Q: A lysine stands out among the hydrophobic side chains of this site on ZapA, a cell division protein from Staphylococcus. The design facing it is a 69-residue minibinder.

Target: MKNVRPEVVTKGKVLVEMAHYGGRLSAYRNIVDLICEKKDEVENNSEVYVVLNSLLNQVSENYNEACELEVRANHDLNEIFEQEKNALSQADQSEDNA

Starting binder: MSESFEKIFELVKKALENELGDKKAKKILIEVLEAIIDLLKAKAKDYPDEENIEAVKIAEEILKFVKKN

Computed backbone of the complex, before any changes:
Amino acid sequence: MKNVRPEVVTKGKVLVEMAHYGGRLSAYRNIVDLICEKKDEVENNSEVYVVLNSLLNQVSENYNEACELEVRANHDLNEIFEQEKNALSQADQSEDNA
Amino acid sequence: MSESFEKIFELVKKALENELGDKKAKKILIEVLEAIIDLLKAKAKDYPDEENIEAVKIAEEILKFVKKN
């Protein structure tokens, strides 16, 4: 962890994490579509329809959680870029003092 | 979250008991559960929290029940 160049590892790691979150969000949407499709294949008053609605609610809760994780990942990325920008500005100021 | 899947388990037990022999309903439940289990396993692999692991276990128990009945 501490023996790695933070800027290079951080950018690559964040890109891999964003691809994971994007892939996961797509998987949730595919499952939502599947459940909705199957709900159309059963009678609305059936016990299976009730089960499918309960499963849909669970997938939707997981989807909302994944969205929150994506928002946090974007926030962390922006903080890293701001820290990098501030470090470059401090280096410029140090050169002027020399 | 694991408690919600236990509630779903009770709903599945009720559905299969009341619609015994409904091959279409059984097939639908298996297809949906398998997709959800794949998702839950991927989540538990990335985030091995106790809650995520338990959700996988309960969802797999529900699938076994549906396949037996």

How do they meet?

A: That lysine, target Lys38, forms a salt bridge with binder Glu31 and lies against binder Ile28 and Val32. All three belong to the binder's second helix, while its first helix follows the target from Glu47 to Gln58. Every structure and outcome here is computed, and none is measured.

Q: Does the binder substitution N18K weaken binding?

A: Yes, it is predicted to weaken it greatly. Binder Asn18, at the end of the first helix, hydrogen-bonds to target Glu47. Lysine might seem a natural partner for that acid, but the variant has no reliable placement, and the contacts don't explain why.

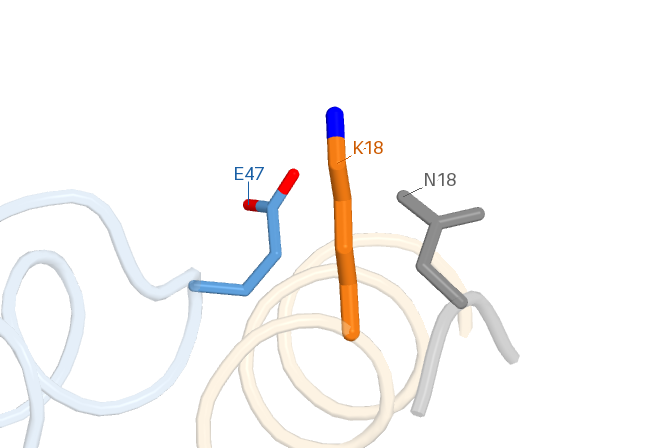
N18K near target Glu47, with the old side chain gray, the new one orange and the target blue. In every panel, a dashed line is a polar contact in that particular model; only those that persist from model to model count as bonds in the text.

Q: Could L11E/K24R/Y47F boost affinity?

A: No, predicted affinity falls sharply. Binder Leu11 rests on target Val50, binder Lys24 hydrogen-bonds to the backbone of target Glu41, and binder Tyr47 to target Tyr21. No dependable complex emerges. A charge beside valine or the missing tyrosine hydroxyl could be costly, but their effects can't be separated.

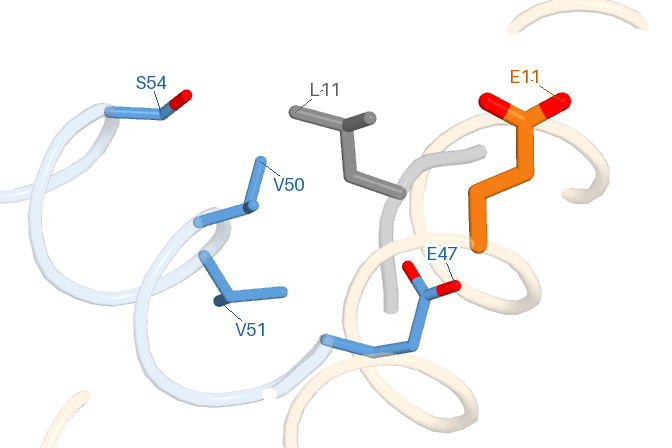
L11E with target Glu47, Val50, Val51 and Ser54.

Q: Does E31D/I36G/L39M show enhanced affinity over the running best?

A: No, computed affinity is much diminished, and the docking is uncertain. All three sit in the binder's second helix. Aspartate shortens the reach toward target Lys38, glycine removes the side chain covering target Leu55 and Val59, and methionine alters the fit against target Tyr28 and Ile31. Glycine may also loosen the helix.

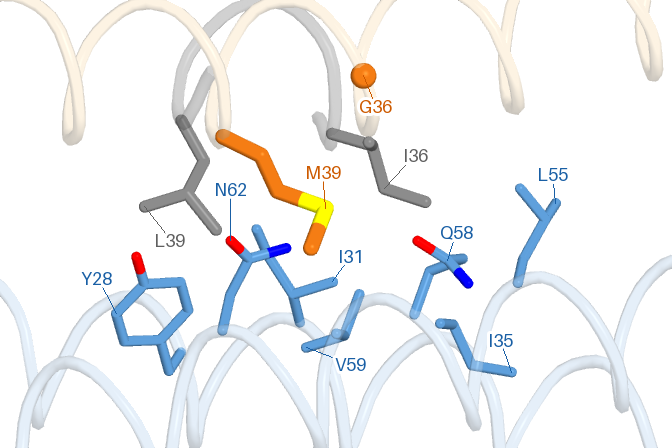
L39M and I36G among target Tyr28, Ile31, Leu55 and Val59.

Q: How would Y47E change the interaction?

A: It would weaken it considerably, by prediction. Binder Tyr47, in the loop after the second helix, bonds to target Tyr21 and leans on target Leu69. Glutamate gives up the ring and puts a second acid beside binder Asp46, which may be unfavorable, though there is no trustworthy structure to confirm it.

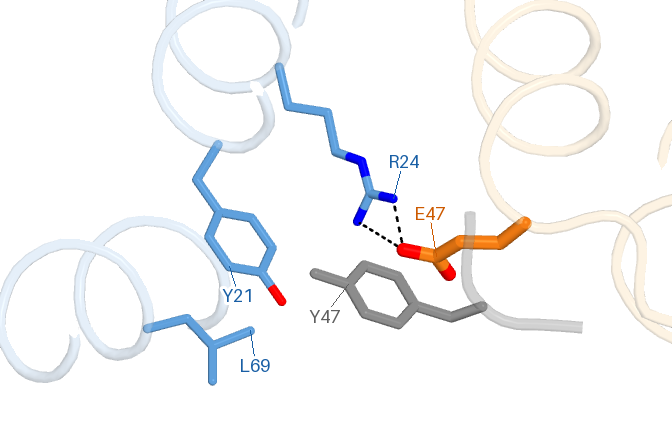
Y47E with target Tyr21, Arg24 and Leu69.

Q: Does F5N weaken binding?

A: Yes, the expected loss is large. Binder Phe5, early in the first helix, lies against target Gln58, and with asparagine the binder finds no clear position. Although glutamine is polar, it may be better served here by a broad ring than by another amide.

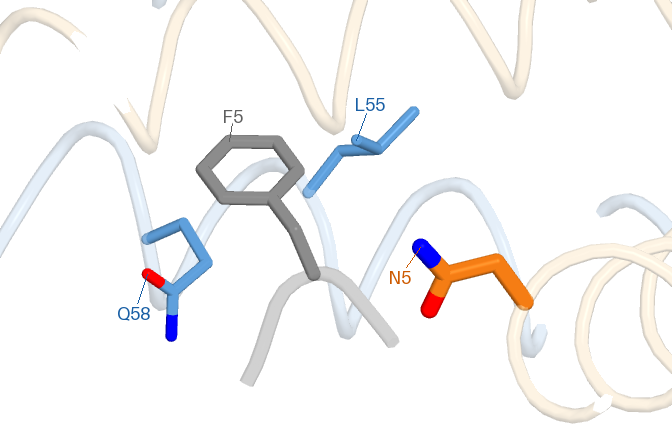
F5N beside target Leu55 and Gln58.

Q: Could V32N tighten the binder's hold?

A: No, it is predicted to loosen it severely. Binder Val32 nestles among target Leu34, Ile35, Lys38 and Leu52. The variant's contacts are unresolved, but an amide in such greasy surroundings would probably shed water without finding replacement hydrogen bonds.

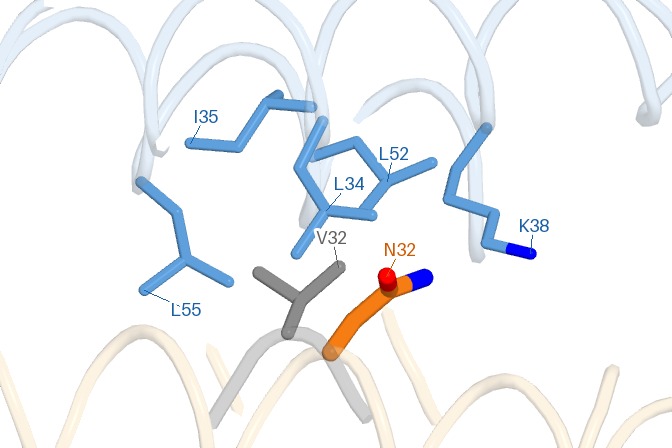
V32N among target Leu34, Ile35, Lys38 and Leu52.

Q: Does M1I/K14P/L29Q have higher affinity than the running best?

A: No, modelled affinity is far lower, with no settled arrangement. Binder Met1 only grazes the target, whereas binder Lys14 meets target Glu47 and binder Leu29 covers target Val48 and Val51. Proline could disrupt the first helix, and glutamine is a poor match for two valines.

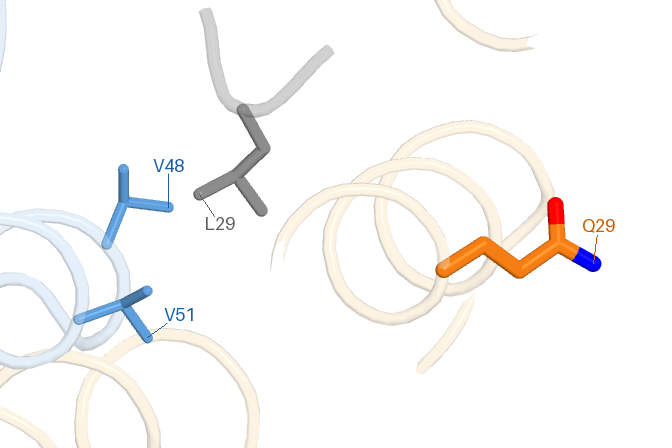
L29Q facing target Val48 and Val51.

Q: What would F5Y/L39V do to the interaction?

A: It is predicted to strengthen it, and this becomes the running best. Binder Tyr5 keeps a ring against target Gln58, and binder Val39 still meets target Tyr28 and Ile31.

Other contacts shift. Binder Ile36 gains target Ile31, and binder Lys43 settles against target Arg24 while losing its hydrogen bond to target Asn62. Binder Val32 and Leu33 ease away from target Leu52 and Leu55, respectively. The second helix may sit more comfortably, but neither substitution can take the credit alone.

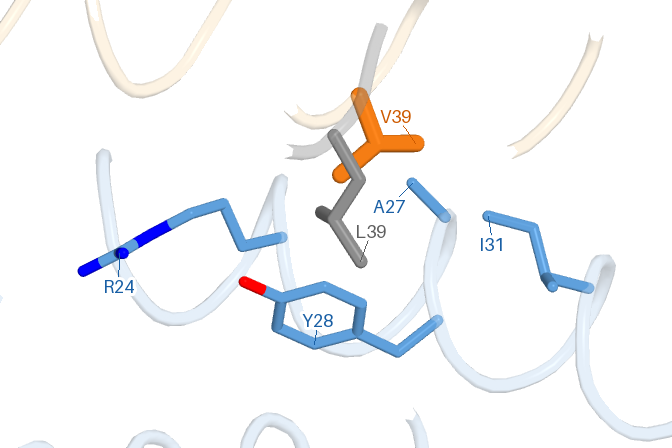
L39V with target Arg24, Ala27, Tyr28 and Ile31.

Q: With those two carried forward, does N18L/L29E weaken binding?

A: Yes, predicted binding drops steeply, and the placement becomes unreliable. Leucine's side chain cannot replace the hydrogen bond from binder Asn18 to target Glu47. Glutamate at binder position 29 again offers target Val48 and Val51 a polar group, now charged. Either could hurt.

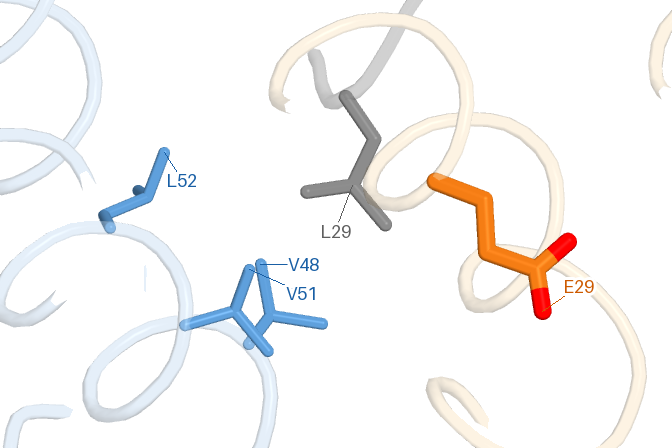
L29E near target Val48, Val51 and Leu52.

Q: Could Y47N boost binding?

A: No, it is expected to reduce it greatly. In the running best, binder Tyr47 rests against target His20. Asparagine may be too short to reach that target helix usefully, although its own contacts can't be established.

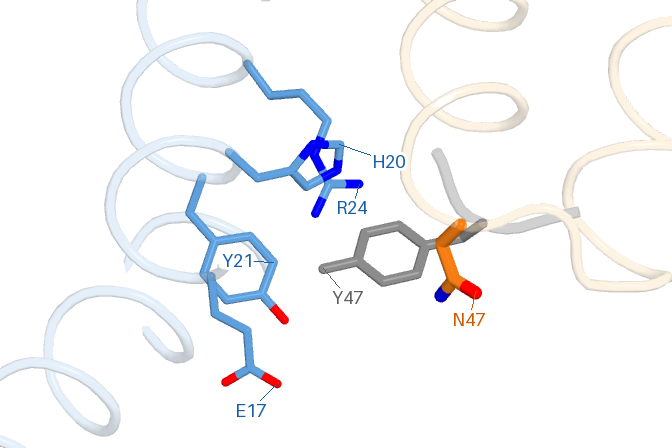
Y47N with target Glu17, His20, Tyr21 and Arg24.

Q: Does V12A/N18K show enhanced affinity?

A: No, predicted affinity is greatly diminished. Binder Lys18 does form a salt bridge with target Glu47, replacing the asparagine's hydrogen bond. However, binder Lys14 loses contact with that glutamate, and binder Ala12 hardly reaches target Val51, which valine covered. An exposed ion pair apparently doesn't repay these losses, and N18K has already fared badly alone.

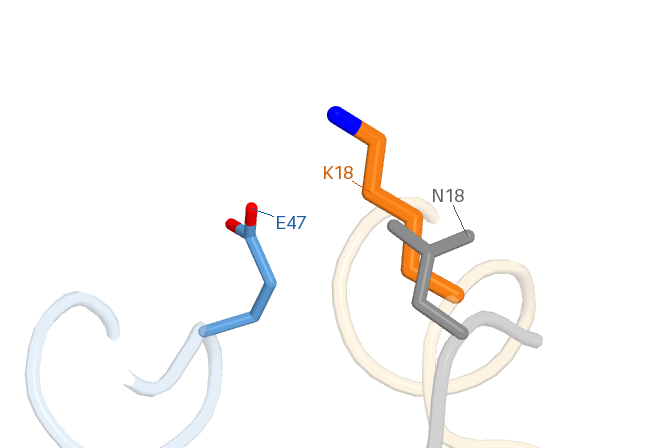
N18K beside target Glu47.

Q: How would I8V/I28H affect the interaction?

A: It would be much weaker in the prediction, with no well-defined complex. Binder Ile8 fits against target Ser54 and Leu55, and binder Ile28 against target Lys38 and Leu52. Valine trims the first side chain and histidine makes the second more polar, so packing may suffer on both helices.

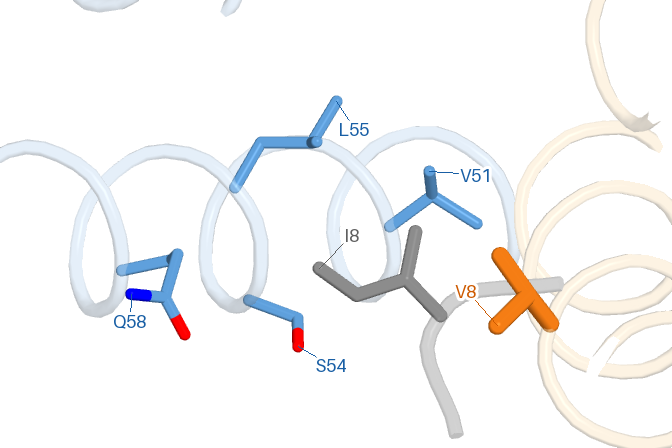
I8V with target Val51, Ser54, Leu55 and Gln58.

Q: Is binding weakened by L11W/A35L?

A: Yes, the computed loss is large. Binder Leu11 touches target Val50, while binder Ala35 just brushes target Ile31 and Leu34. Both replacements are hydrophobic but bulkier. Crowding is plausible, though the variant is too uncertainly placed to locate a clash.

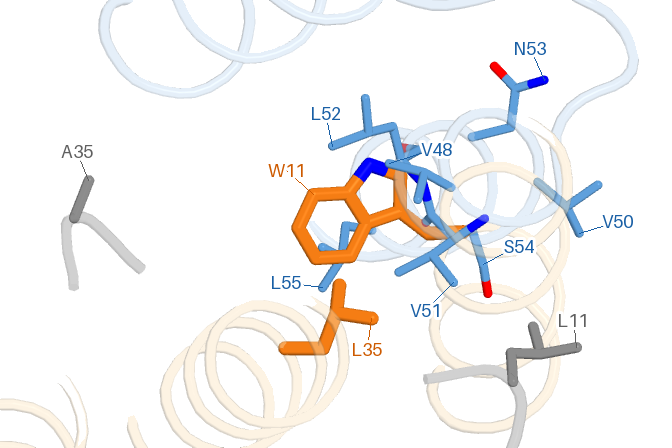
L11W and A35L, with target residues including Val50, Val51 and Ser54.

Q: Could K24R/E31F/L33I raise affinity?

A: No, predicted affinity plunges, and no convincing fit appears. Phenylalanine removes the binder's salt bridge to target Lys38. Arginine changes the group bonding to the backbone of target Glu41, and isoleucine reshapes a residue that only skims target Leu55. The lost bridge is a reasonable suspect, but this step doesn't isolate it.

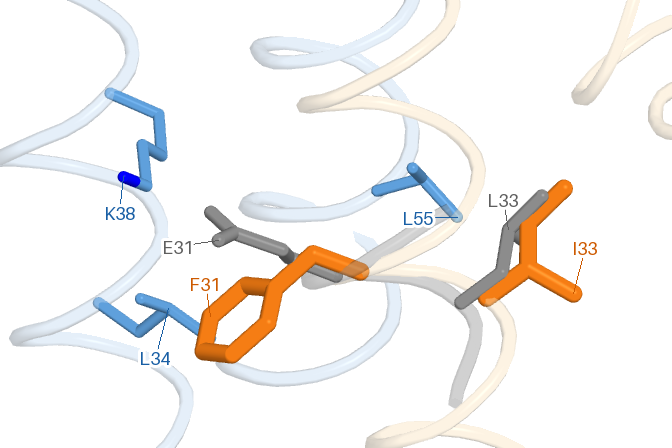
E31F and L33I with target Leu34, Lys38 and Leu55.

Q: Does M1S show enhanced affinity over the running best?

A: Yes, predicted affinity is enhanced, and the substitution is kept. Binder Met1 has no steady partner, whereas Ser1 makes a backbone hydrogen bond to target Gln58. Since the backbone makes the bond, the small polar side chain may help indirectly, by letting the chain's tip settle.

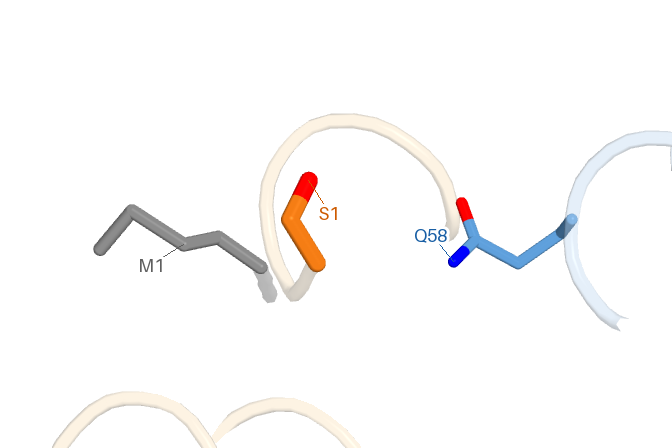
M1S beside target Gln58.

Q: How would A35K change the interaction?

A: It is expected to weaken it drastically. Binder Ala35 sits at the edge of contact with target Ile31 and Leu34. The lysine variant can't be positioned with confidence, but this result and the earlier step containing A35L both suggest little room for a large side chain.

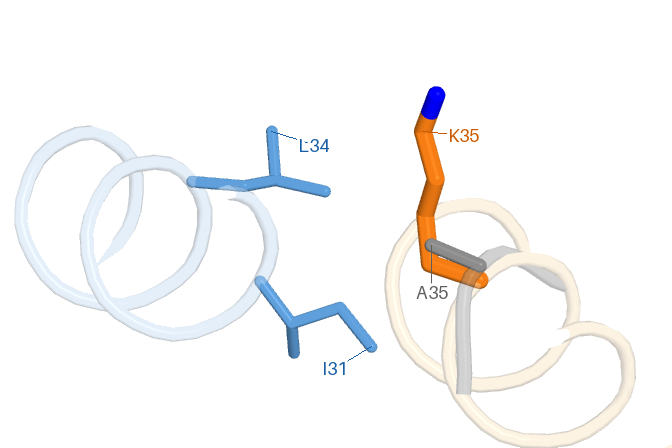
A35K facing target Ile31 and Leu34.

Q: Does L40E weaken binding?

A: Yes, by a wide predicted margin. Binder Leu40, in the second helix, makes only glancing contact with target Asn62, and the variant has no clear bound position, so contacts don't explain the loss. The leucine might support the binder's own fold.

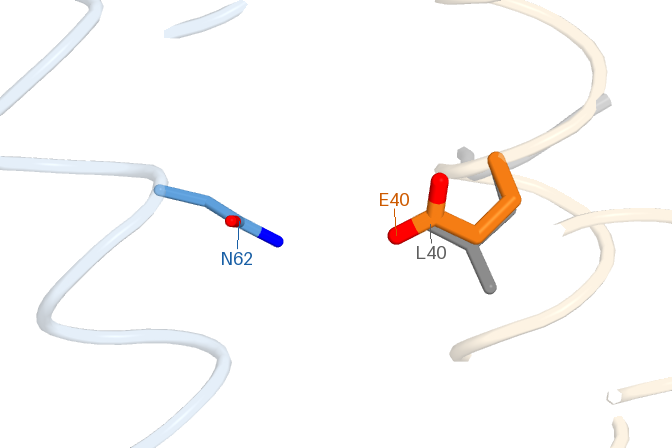
L40E near target Asn62.

Q: Could S1G/I8H/K14G improve binding?

A: No, modelled binding is far poorer and its geometry uncertain. Binder Ser1 bonds to target Gln58, binder Ile8 covers target Ser54 and Leu55, and binder Lys14 lies along target Glu47. Histidine may fit badly against the leucine, while glycine at binder position 14 removes a contact and could destabilize the helix.

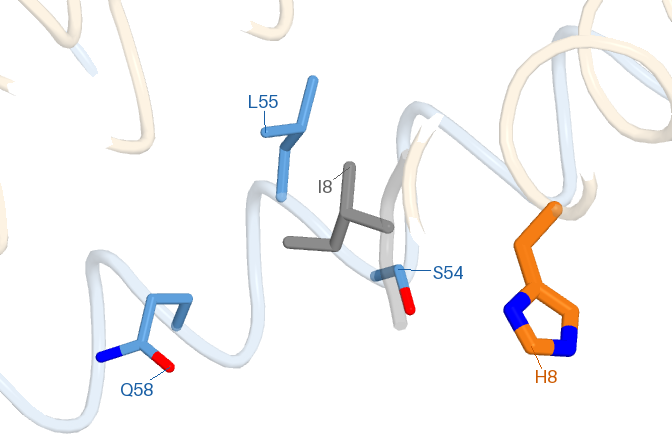
I8H with target Ser54, Leu55 and Gln58.

Q: Does D46F/Y47E/E51D have greater affinity than the running best?

A: Yes, predicted affinity is greater, and all three are kept. Binder Asp46, ending the second helix, touches and hydrogen-bonds to target His20, whereas Phe46 spreads across target Val16, Glu17, His20 and Tyr21. Binder Tyr47 lies against target His20 and Arg24, and its glutamate replacement hydrogen-bonds to target Tyr21 and forms a salt bridge with that arginine. Binder position 51, in the third helix, has no stable target contact either way. The bond from binder Ser1 to target Gln58 disappears.

Y47E alone fares badly in the starting design, so context seems to matter. Perhaps binder Phe46 supplies the missing ring while removing a neighboring negative charge, but no variant isolates that effect.

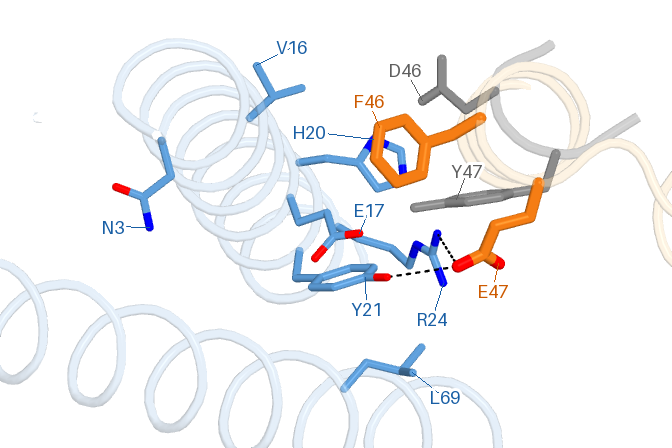
D46F and Y47E with target Val16, Glu17, His20, Tyr21 and Arg24.

Q: Which design is best overall?

A: The one carrying M1S/F5Y/L39V/D46F/Y47E/E51D. It is predicted to bind far better than the start, with a confidently modelled interface.

Final binder: SSESYEKIFELVKKALENELGDKKAKKILIEVLEAIIDVLKAKAKFEPDEDNIEAVKIAEEILKFVKKN

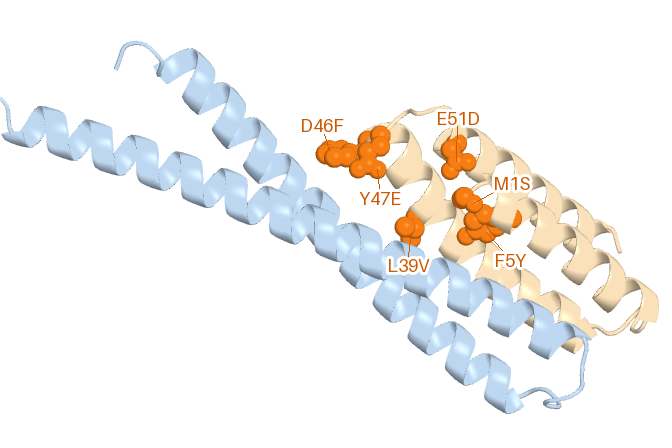
The whole final complex, with the target pale blue, the binder pale orange and side chains that differ from the start as orange spheres.

Q: What does this target want from a binder?

A: The predictions favor a hydrophobic face across two helices. On the first, binder Ile8, Leu11 and Val12 cover target Leu55, Val50 and Val51, with a ring at binder position 5 against target Gln58. On the second, binder Ile28, Leu29, Val32, Ile36 and Val39 meet a strip including target Tyr28, Ile31, Ile35, Val51 and Leu52, and a small Ala35 appears to suit the fit.

Polar contacts border that face: binder Ser4 with target Gln58, binder Lys24 with the backbone of target Glu41, binder Glu31 with target Lys38, and binder Lys43 with target Glu65. Serine is favored over methionine at the binder's tip. Near target Tyr21 and Arg24, the favored arrangement pairs a ring at binder position 46 with glutamate at 47.

The clearest things to avoid, judging from single binder substitutions, are asparagine at 5, 32 or 47, lysine at 18 or 35, glutamate at 40, and glutamate at 47 on its own. The combined steps argue more tentatively against polar or smaller residues at binder positions 8, 12, 28 and 29, and against glycine or proline within the helices.